Substitutions in a minibinder against a Thermoplasmatales protein

The target is a polymerase nucleotidyl transferase domain-containing protein from unclassified Thermoplasmatales.

Target sequence: MDIFLENDLKRLRYLKNYEKVAESVKAICLKHDSKARVILFGSVLRGNWTGDSDIDLLVILQAPAAKDRITVDVWRKIEAPVEIHFSSEEMFKNWYMKFLDVYSEI

Starting binder sequence: MSERIREIRRLKREVRSRVSDDDLEEVVKEIREIQAEAERDGGSPDEVSLRELSDEQRDRVIRLLRAALQ

Predicted starting complex, target first:
Amino acid sequence: MDIFLENDLKRLRYLKNYEKVAESVKAICLKHDSKARVILFGSVLRGNWTGDSDIDLLVILQAPAAKDRITVDVWRKIEAPVEIHFSSEEMFKNWYMKFLDVYSEI
Amino acid sequence: MSERIREIRRLKREVRSRVSDDDLEEVVKEIREIQAEAERDGGSPDEVSLRELSDEQRDRVIRLLRAALQ
Repeated sequence: MDIFLENDLKRLRYLKNYEKVAESVKAICLKHDSKARVILFGSVLRGNWTGDSDIDLLVILQAPAAKDRITVDVWRKIEAPVEIHFSSEEMFKNWYMKFLDVYSEI
Repeated sequence: MSERIREIRRLKREVRSRVSDDDLEEVVKEIREIQAEAERDGGSPDEVSLRELSDEQRDRVIRLLRAALQ
């Protein structure tokens, strides 16, 4: 099997199982910030994703200093195509809640 | 998907298996600096994704990832 086709098939499997991917990311986030919240949004939740899509996750942190280590751990441990956006509780309430049409807290 | 994004994804897979956590954290910080340059141009509070970077900025990310593998 072509290595490029194999990687494309892995991406599709992750995109179909985006909820499990999001749960794995949340587990990583909680190790660094026990009050972290993870919000799923974007094309996978709306159902209009393609093979080029990412799993969009908003990570709400109380400890913004954890951001880089969380990014490293996700890079190391999560093979799935995730895109992580970091936010404070204030930014979520005042900006993201106004902007996001459909989202789901993990 | 652009050829540069495909290369970045490939390099990230190689880096994740071959580079120490401390070196990976440094790479993360350097990539975030490139993303921060793009954010200032856009004015959005949201972090600019690698998909939203210019080709020049993506080339800088590619060079960072390749340097990490040496």

All structures and binding effects described here come from computation, not experiment.

The first mutant carries D46E. In the starting design, which serves as the current lead, the loop residue Asp46 rests against the target's His85 and Tyr96 and hydrogen-bonds to both. The change is predicted to be neutral for binding. The longer Glu46 only grazes target Met91, Trp95 and Tyr96, but new contacts elsewhere may offset the lost bonds.

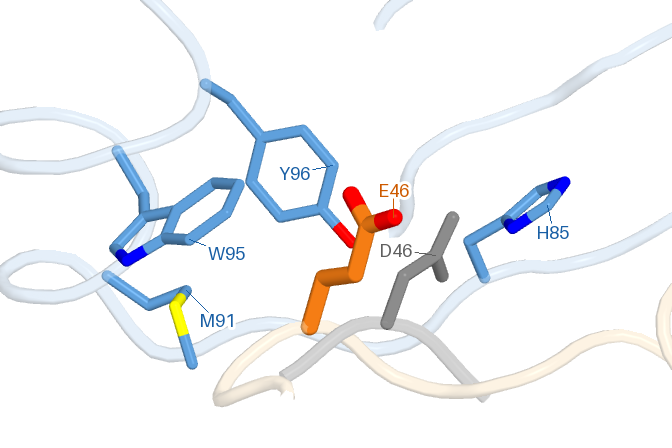
D46E near target His85, Met91, Trp95 and Tyr96, with the old side chain in gray, the new one in orange and target residues in blue. The close-ups each come from a single predicted structure, whose polar contacts are dashed; the text goes by what most predictions agree on, which may be fewer bonds.

Next the binder is changed by R9L and E25W. Arg9, in helix 1, forms a salt bridge with target Asp54 but lies near the like-charged Arg11. Glu25, in helix 2, pairs with target Arg69 and touches Val72, close to the like-charged Asp68. What follows for predicted binding is no net effect. Leu9 brushes Arg11, while Trp25 lies against Asp68, Arg69 and Val72. Each substitution removes both an attraction and a repulsion, which may cancel.

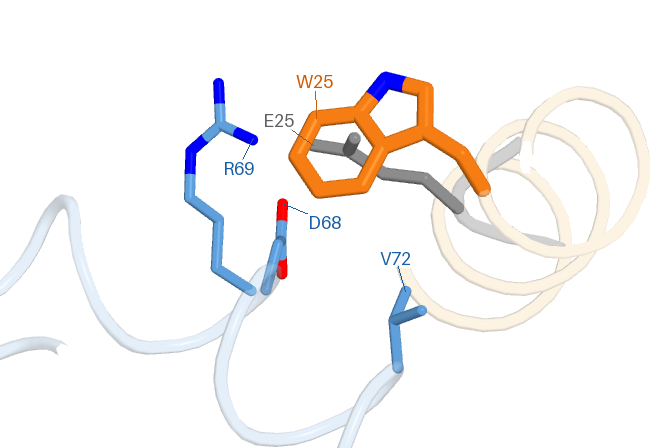
E25W beside target Asp68, Arg69 and Val72.

L24R and D46F alter Leu24, which sits in helix 2 against target Val72 and Trp75, and Asp46, the partner of target His85 and Tyr96. When they are introduced, the modelled complex is far weaker. No reliable binding arrangement emerges, so new contacts cannot be assigned. A charge on a hydrophobic patch is a plausible cause, as is a bulky ring in place of a small polar group.

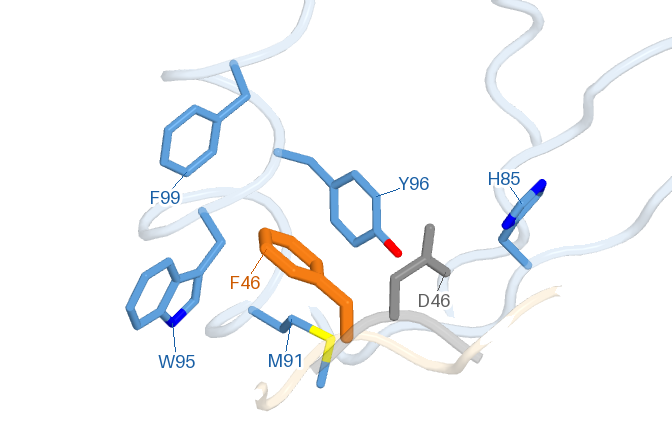
D46F with target His85, Met91, Trp95, Tyr96 and Phe99.

E47F replaces a loop glutamate that forms a salt bridge with target Lys67. The change is expected to be neutral for binding. Phe47 settles against target Phe41, His85 and Tyr96, suggesting that aromatic packing can stand in for the ion pair.

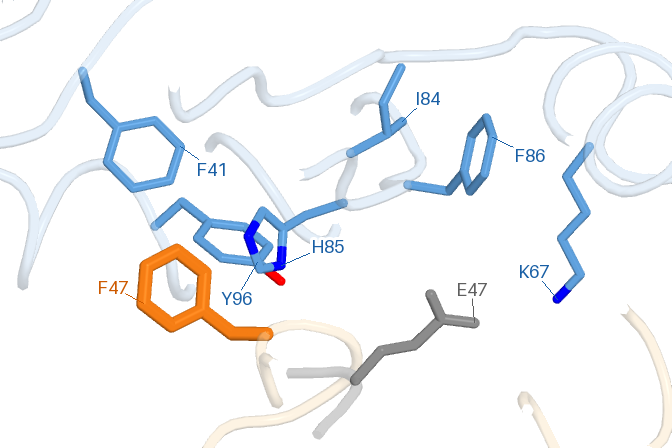
E47F among target Phe41, Lys67, Ile84, His85, Phe86 and Tyr96.

The binder is next changed in helix 1 by R16Q and S17M. Arg16 makes backbone-mediated hydrogen bonds with target Arg76 and touches Glu79, while Ser17 only skims Arg76. The predicted result is impaired binding. Gln16 contacts Trp75 and Arg76 but loses Glu79 and the bond to the Arg76 backbone, and Met17 finds no lasting partner. The shorter reach of glutamine may contribute, though its effect is not isolated.

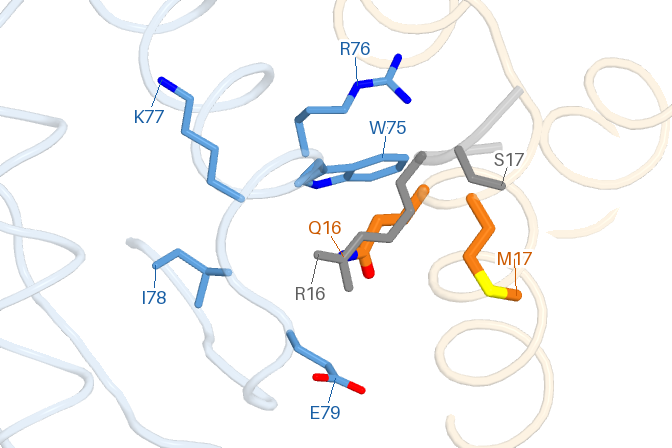
R16Q and S17M alongside target residues Trp75 to Glu79.

V27F and R51H come together. Val27, in helix 2, touches target Trp75. The loop residue Arg51 pairs with target Asp54 and bonds to the Asp52 backbone, near the like-charged Arg11. With both substitutions, the computed complex is weaker. Phe27 still meets Trp75, and His51 keeps only a hydrogen bond to Asp54. Crowding by the phenyl ring or the reduced hold on this acidic loop could be responsible.

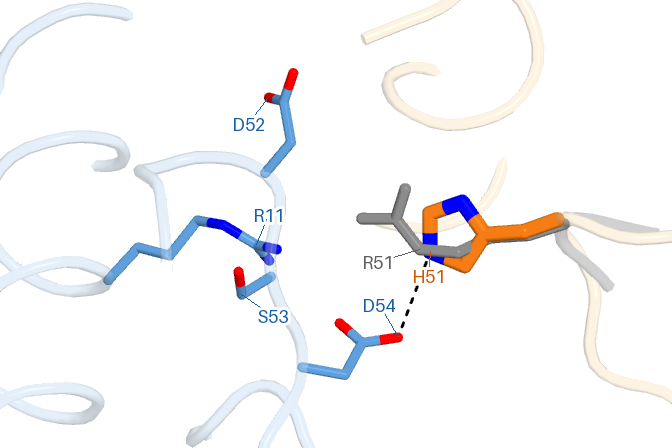
R51H near target Arg11, Asp52, Ser53 and Asp54.

Another mutant combines R13Q, at a helix 1 residue that hardly reaches target Asn7, with R51K, at the arginine that engages target Asp52 and Asp54. The pair is predicted to be neutral for binding. Gln13 grazes target Glu79, and Lys51 preserves the Asp54 salt bridge, so the bond to Asp52 appears dispensable.

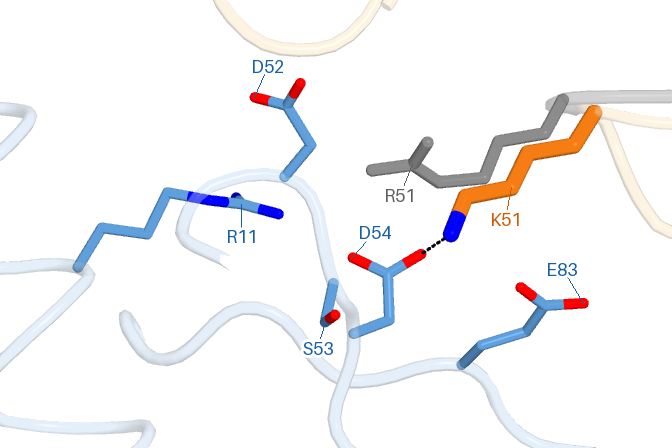
R51K with target Arg11, Asp52, Ser53, Asp54 and Glu83.

The binder is then changed by M1G, removing a terminal side chain in faint contact with target Asp52. No net effect on binding is predicted. Gly1 makes no consistent contact, and the methionine probably had little to contribute.

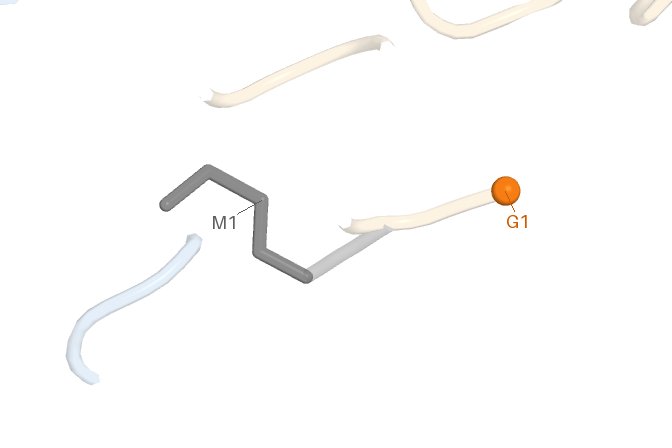
M1G, with the old binder laid onto the new pose and no target residue close enough to draw.

R16H and L24M alter the arginine that meets target Arg76 and Glu79 and the leucine on target Val72 and Trp75. When they are introduced, the modelled complex is weaker. His16 keeps the Arg76 hydrogen bonds and exchanges Glu79 for Trp75, while Met24 retains the leucine's partners and adds Arg76. These contacts do not readily explain the decline.

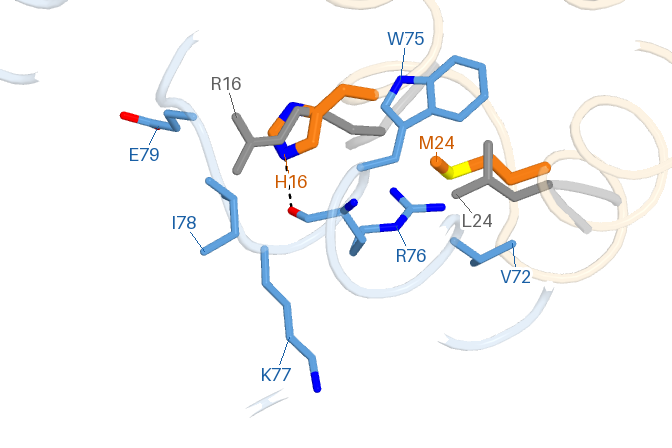
R16H and L24M with target Val72 and Trp75 to Glu79.

E25A and L65K replace the glutamate that meets target Arg69 and Val72 and a helix 3 leucine that touches target Trp75. Together they are predicted to hurt binding severely. Ala25 scarcely reaches Val72, and Lys65 still lies against Trp75. The mutant with Trp25 tolerated losing the Arg69 salt bridge, so likelier causes are lost bulk at position 25 or a charge in the hydrophobic cluster around Trp75.

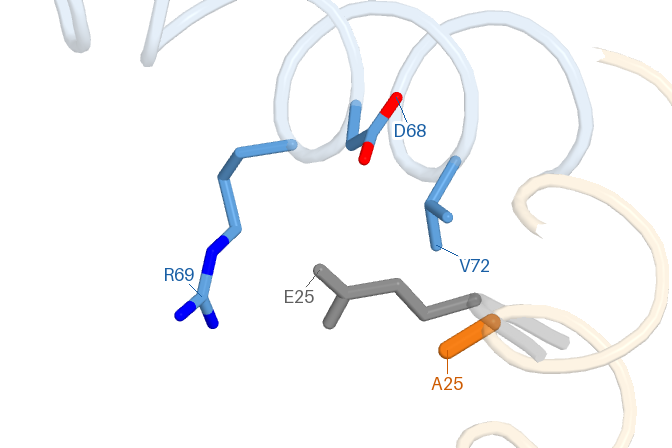
E25A opposite target Asp68, Arg69 and Val72.

The binder is changed by R16T and R51Y, at the arginines facing target Arg76 and Glu79 and target Asp52 and Asp54, respectively. What follows for computed binding is no net effect. Thr16 contacts Trp75 and Arg76, while Tyr51 hydrogen-bonds to both aspartates and rests on Asp54. Neither arginine is therefore indispensable in the model, although one substitution may be compensating for the other.

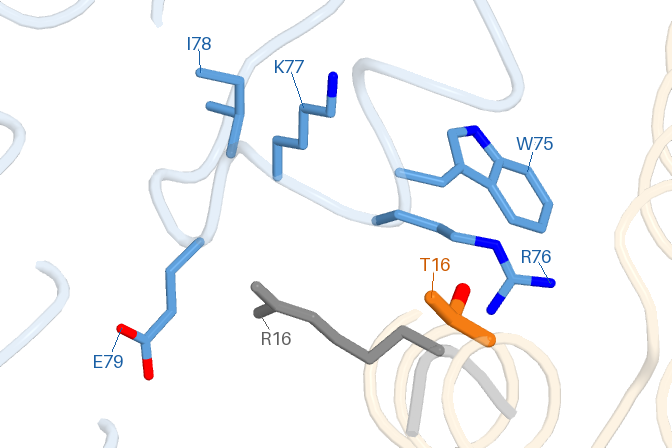
R16T beside target residues Trp75 to Glu79.

R32E and E47D are tested together. Arg32, in helix 2, pairs with target Asp68, hydrogen-bonds to Thr71 and lies against the like-charged Lys67, the salt-bridge partner of binder Glu47. With this pair, the predicted complex is weaker. Glu32 puts a negative charge next to Asp68, and the shorter Asp47 only brushes target Lys67, His85 and Phe86. Repulsion and the loss of both salt bridges probably explain the result.

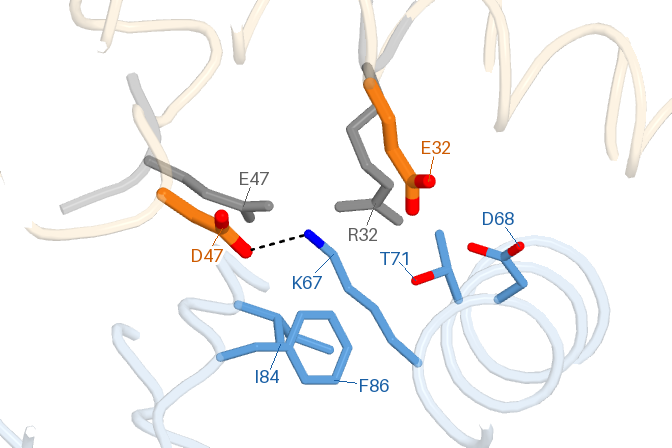
R32E and E47D with target Lys67, Asp68, Thr71, Ile84 and Phe86.

R32Q alone places an uncharged amide where the arginine engages target Lys67, Asp68 and Thr71. The change is predicted to hurt binding. Gln32 makes only slight contact with all three, suggesting that relief from Lys67 repulsion does not repay the lost bonds.

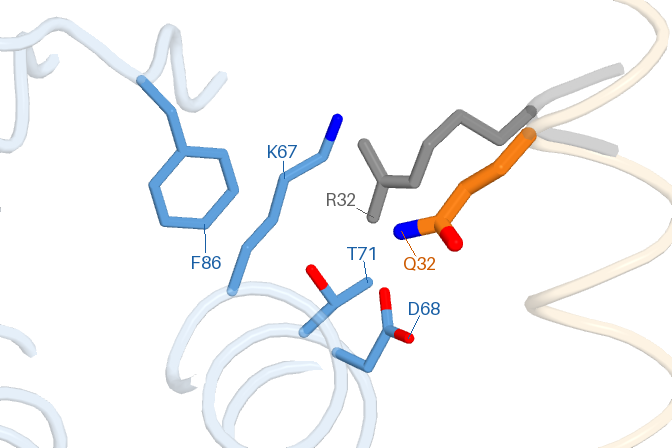
R32Q near target Lys67, Asp68, Thr71 and Phe86.

The binder is changed by R32H, at the same site facing target Lys67, Asp68 and Thr71. What follows for predicted binding is enhancement. His32 fits against all three and hydrogen-bonds to Asp68 and Thr71. The largely uncharged ring seems to avoid repelling Lys67 while supplying the bonds that glutamine and glutamate fail to make. This mutant becomes the current lead.

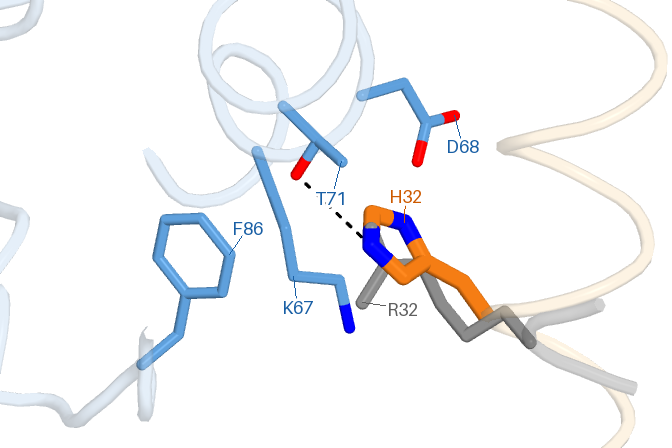
R32H near target Lys67, Asp68, Thr71 and Phe86.

V15I enlarges a helix 1 valine that touches target Trp75 and bonds through its backbone to Arg76. When it is introduced, the modelled complex is about as tight as the current lead's. Ile15 only skims Arg76, but binder Arg16 gains a hydrogen bond to the Trp75 backbone, perhaps balancing the loss.

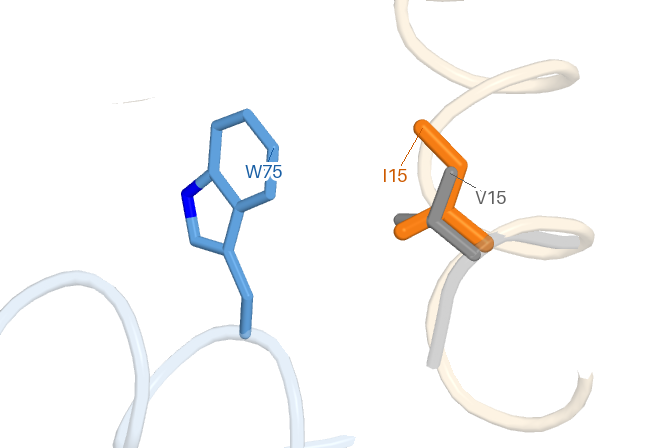
V15I beside target Trp75.

K29A shortens a helix 2 lysine that lies against target Asp68. The change is expected to be neutral for binding. Ala29 hardly reaches Asp68, so the lysine's contact is probably peripheral.

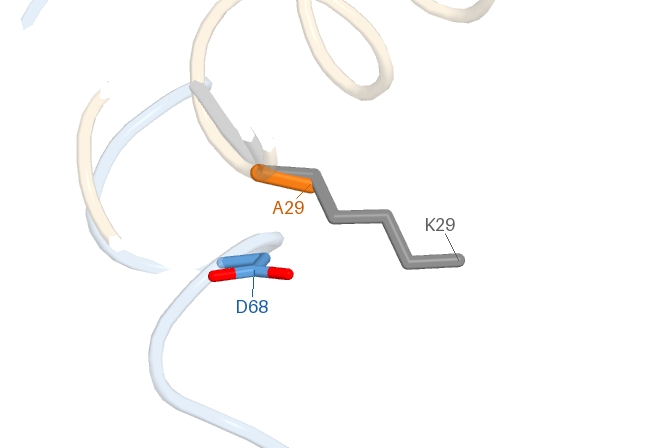
K29A opposite target Asp68.

The binder is changed by I5L and E47T. Ile5, in helix 1, has no persistent target contact, whereas Glu47 pairs with target Lys67. The predicted result is enhanced binding. Leu5 also stays clear of the target, but Thr47 rests on target His85 and hydrogen-bonds to the Phe86 backbone. Anchoring the loop to this strand is the likelier explanation, although an indirect effect of Leu5 cannot be excluded. Both substitutions join His32 in the current lead.

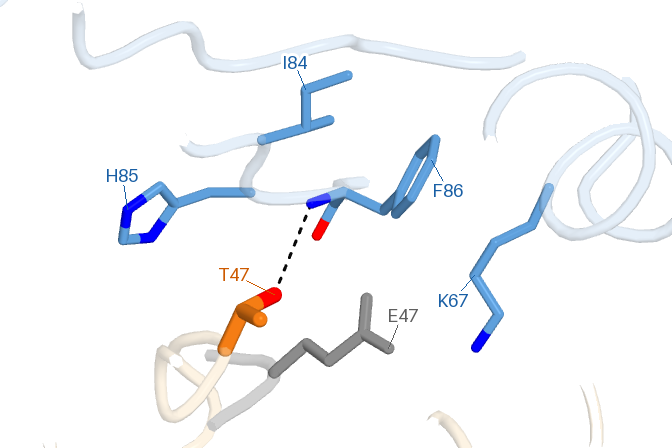
E47T with target Lys67, Ile84, His85 and Phe86.

S49P and L65M alter a loop serine touching target Glu83 and the helix 3 leucine touching target Trp75. When they are introduced, the computed complex is tighter. Pro49 contacts both Glu83 and His85, and Met65 maintains the hydrophobic contact with Trp75. Binder Thr47 and Leu50 gain backbone hydrogen bonds to His85 and Glu83, respectively. Proline may stiffen the loop in a shape that suits the strand, but its contribution cannot be separated from that of Met65. Both are retained.

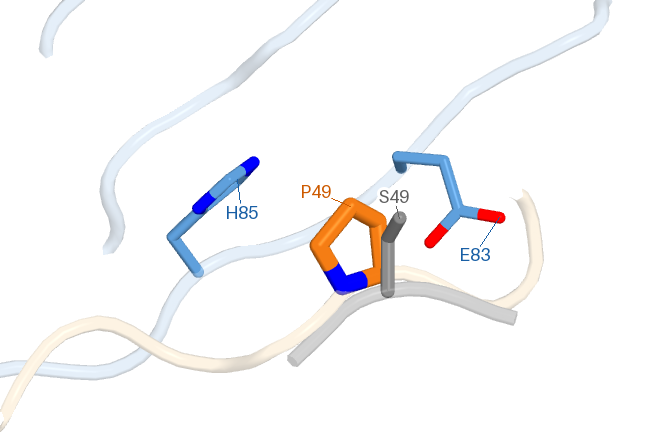
S49P against target Glu83 and His85.

The best design overall carries I5L, R32H, E47T, S49P and L65M. It is predicted to bind far better than the starting design, with a confidently modelled interface.

Final binder sequence: MSERLREIRRLKREVRSRVSDDDLEEVVKEIHEIQAEAERDGGSPDTVPLRELSDEQRDRVIRLMRAALQ

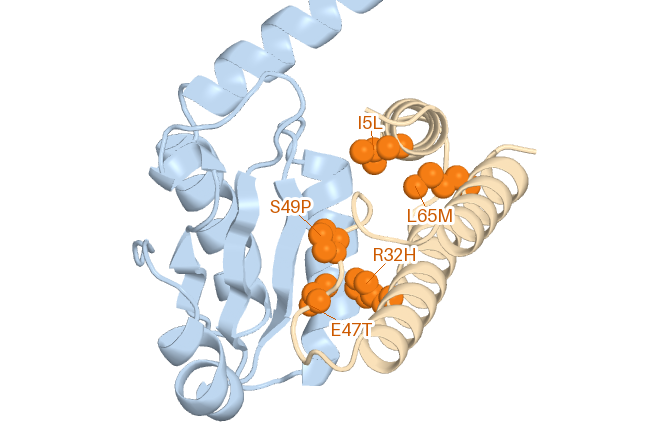
The final complex, with the target in pale blue, the binder in pale orange and side chains that differ from the start as orange spheres.

The predictions favor a binder that covers target Val72 and Trp75 with aliphatic side chains, here Val15, Leu24, Val28, Ile31 and Met65. At position 32 they favor histidine, which bonds to target Asp68 and Thr71 without placing a full charge beside Lys67. Along the target strand from Glu83 to Phe86, they favor a compact loop that makes backbone hydrogen bonds, as with Thr47, Pro49 and Leu50. Binder Arg16 and Asp21 engage target Arg76, and position 51 appears to need a hydrogen-bond donor for target Asp54, with arginine, lysine and tyrosine all found in tolerated designs.

The predictions argue against glutamine or glutamate at position 32. Charges at positions 24 and 65 are also best avoided, with the caution that each was tested only alongside another substitution.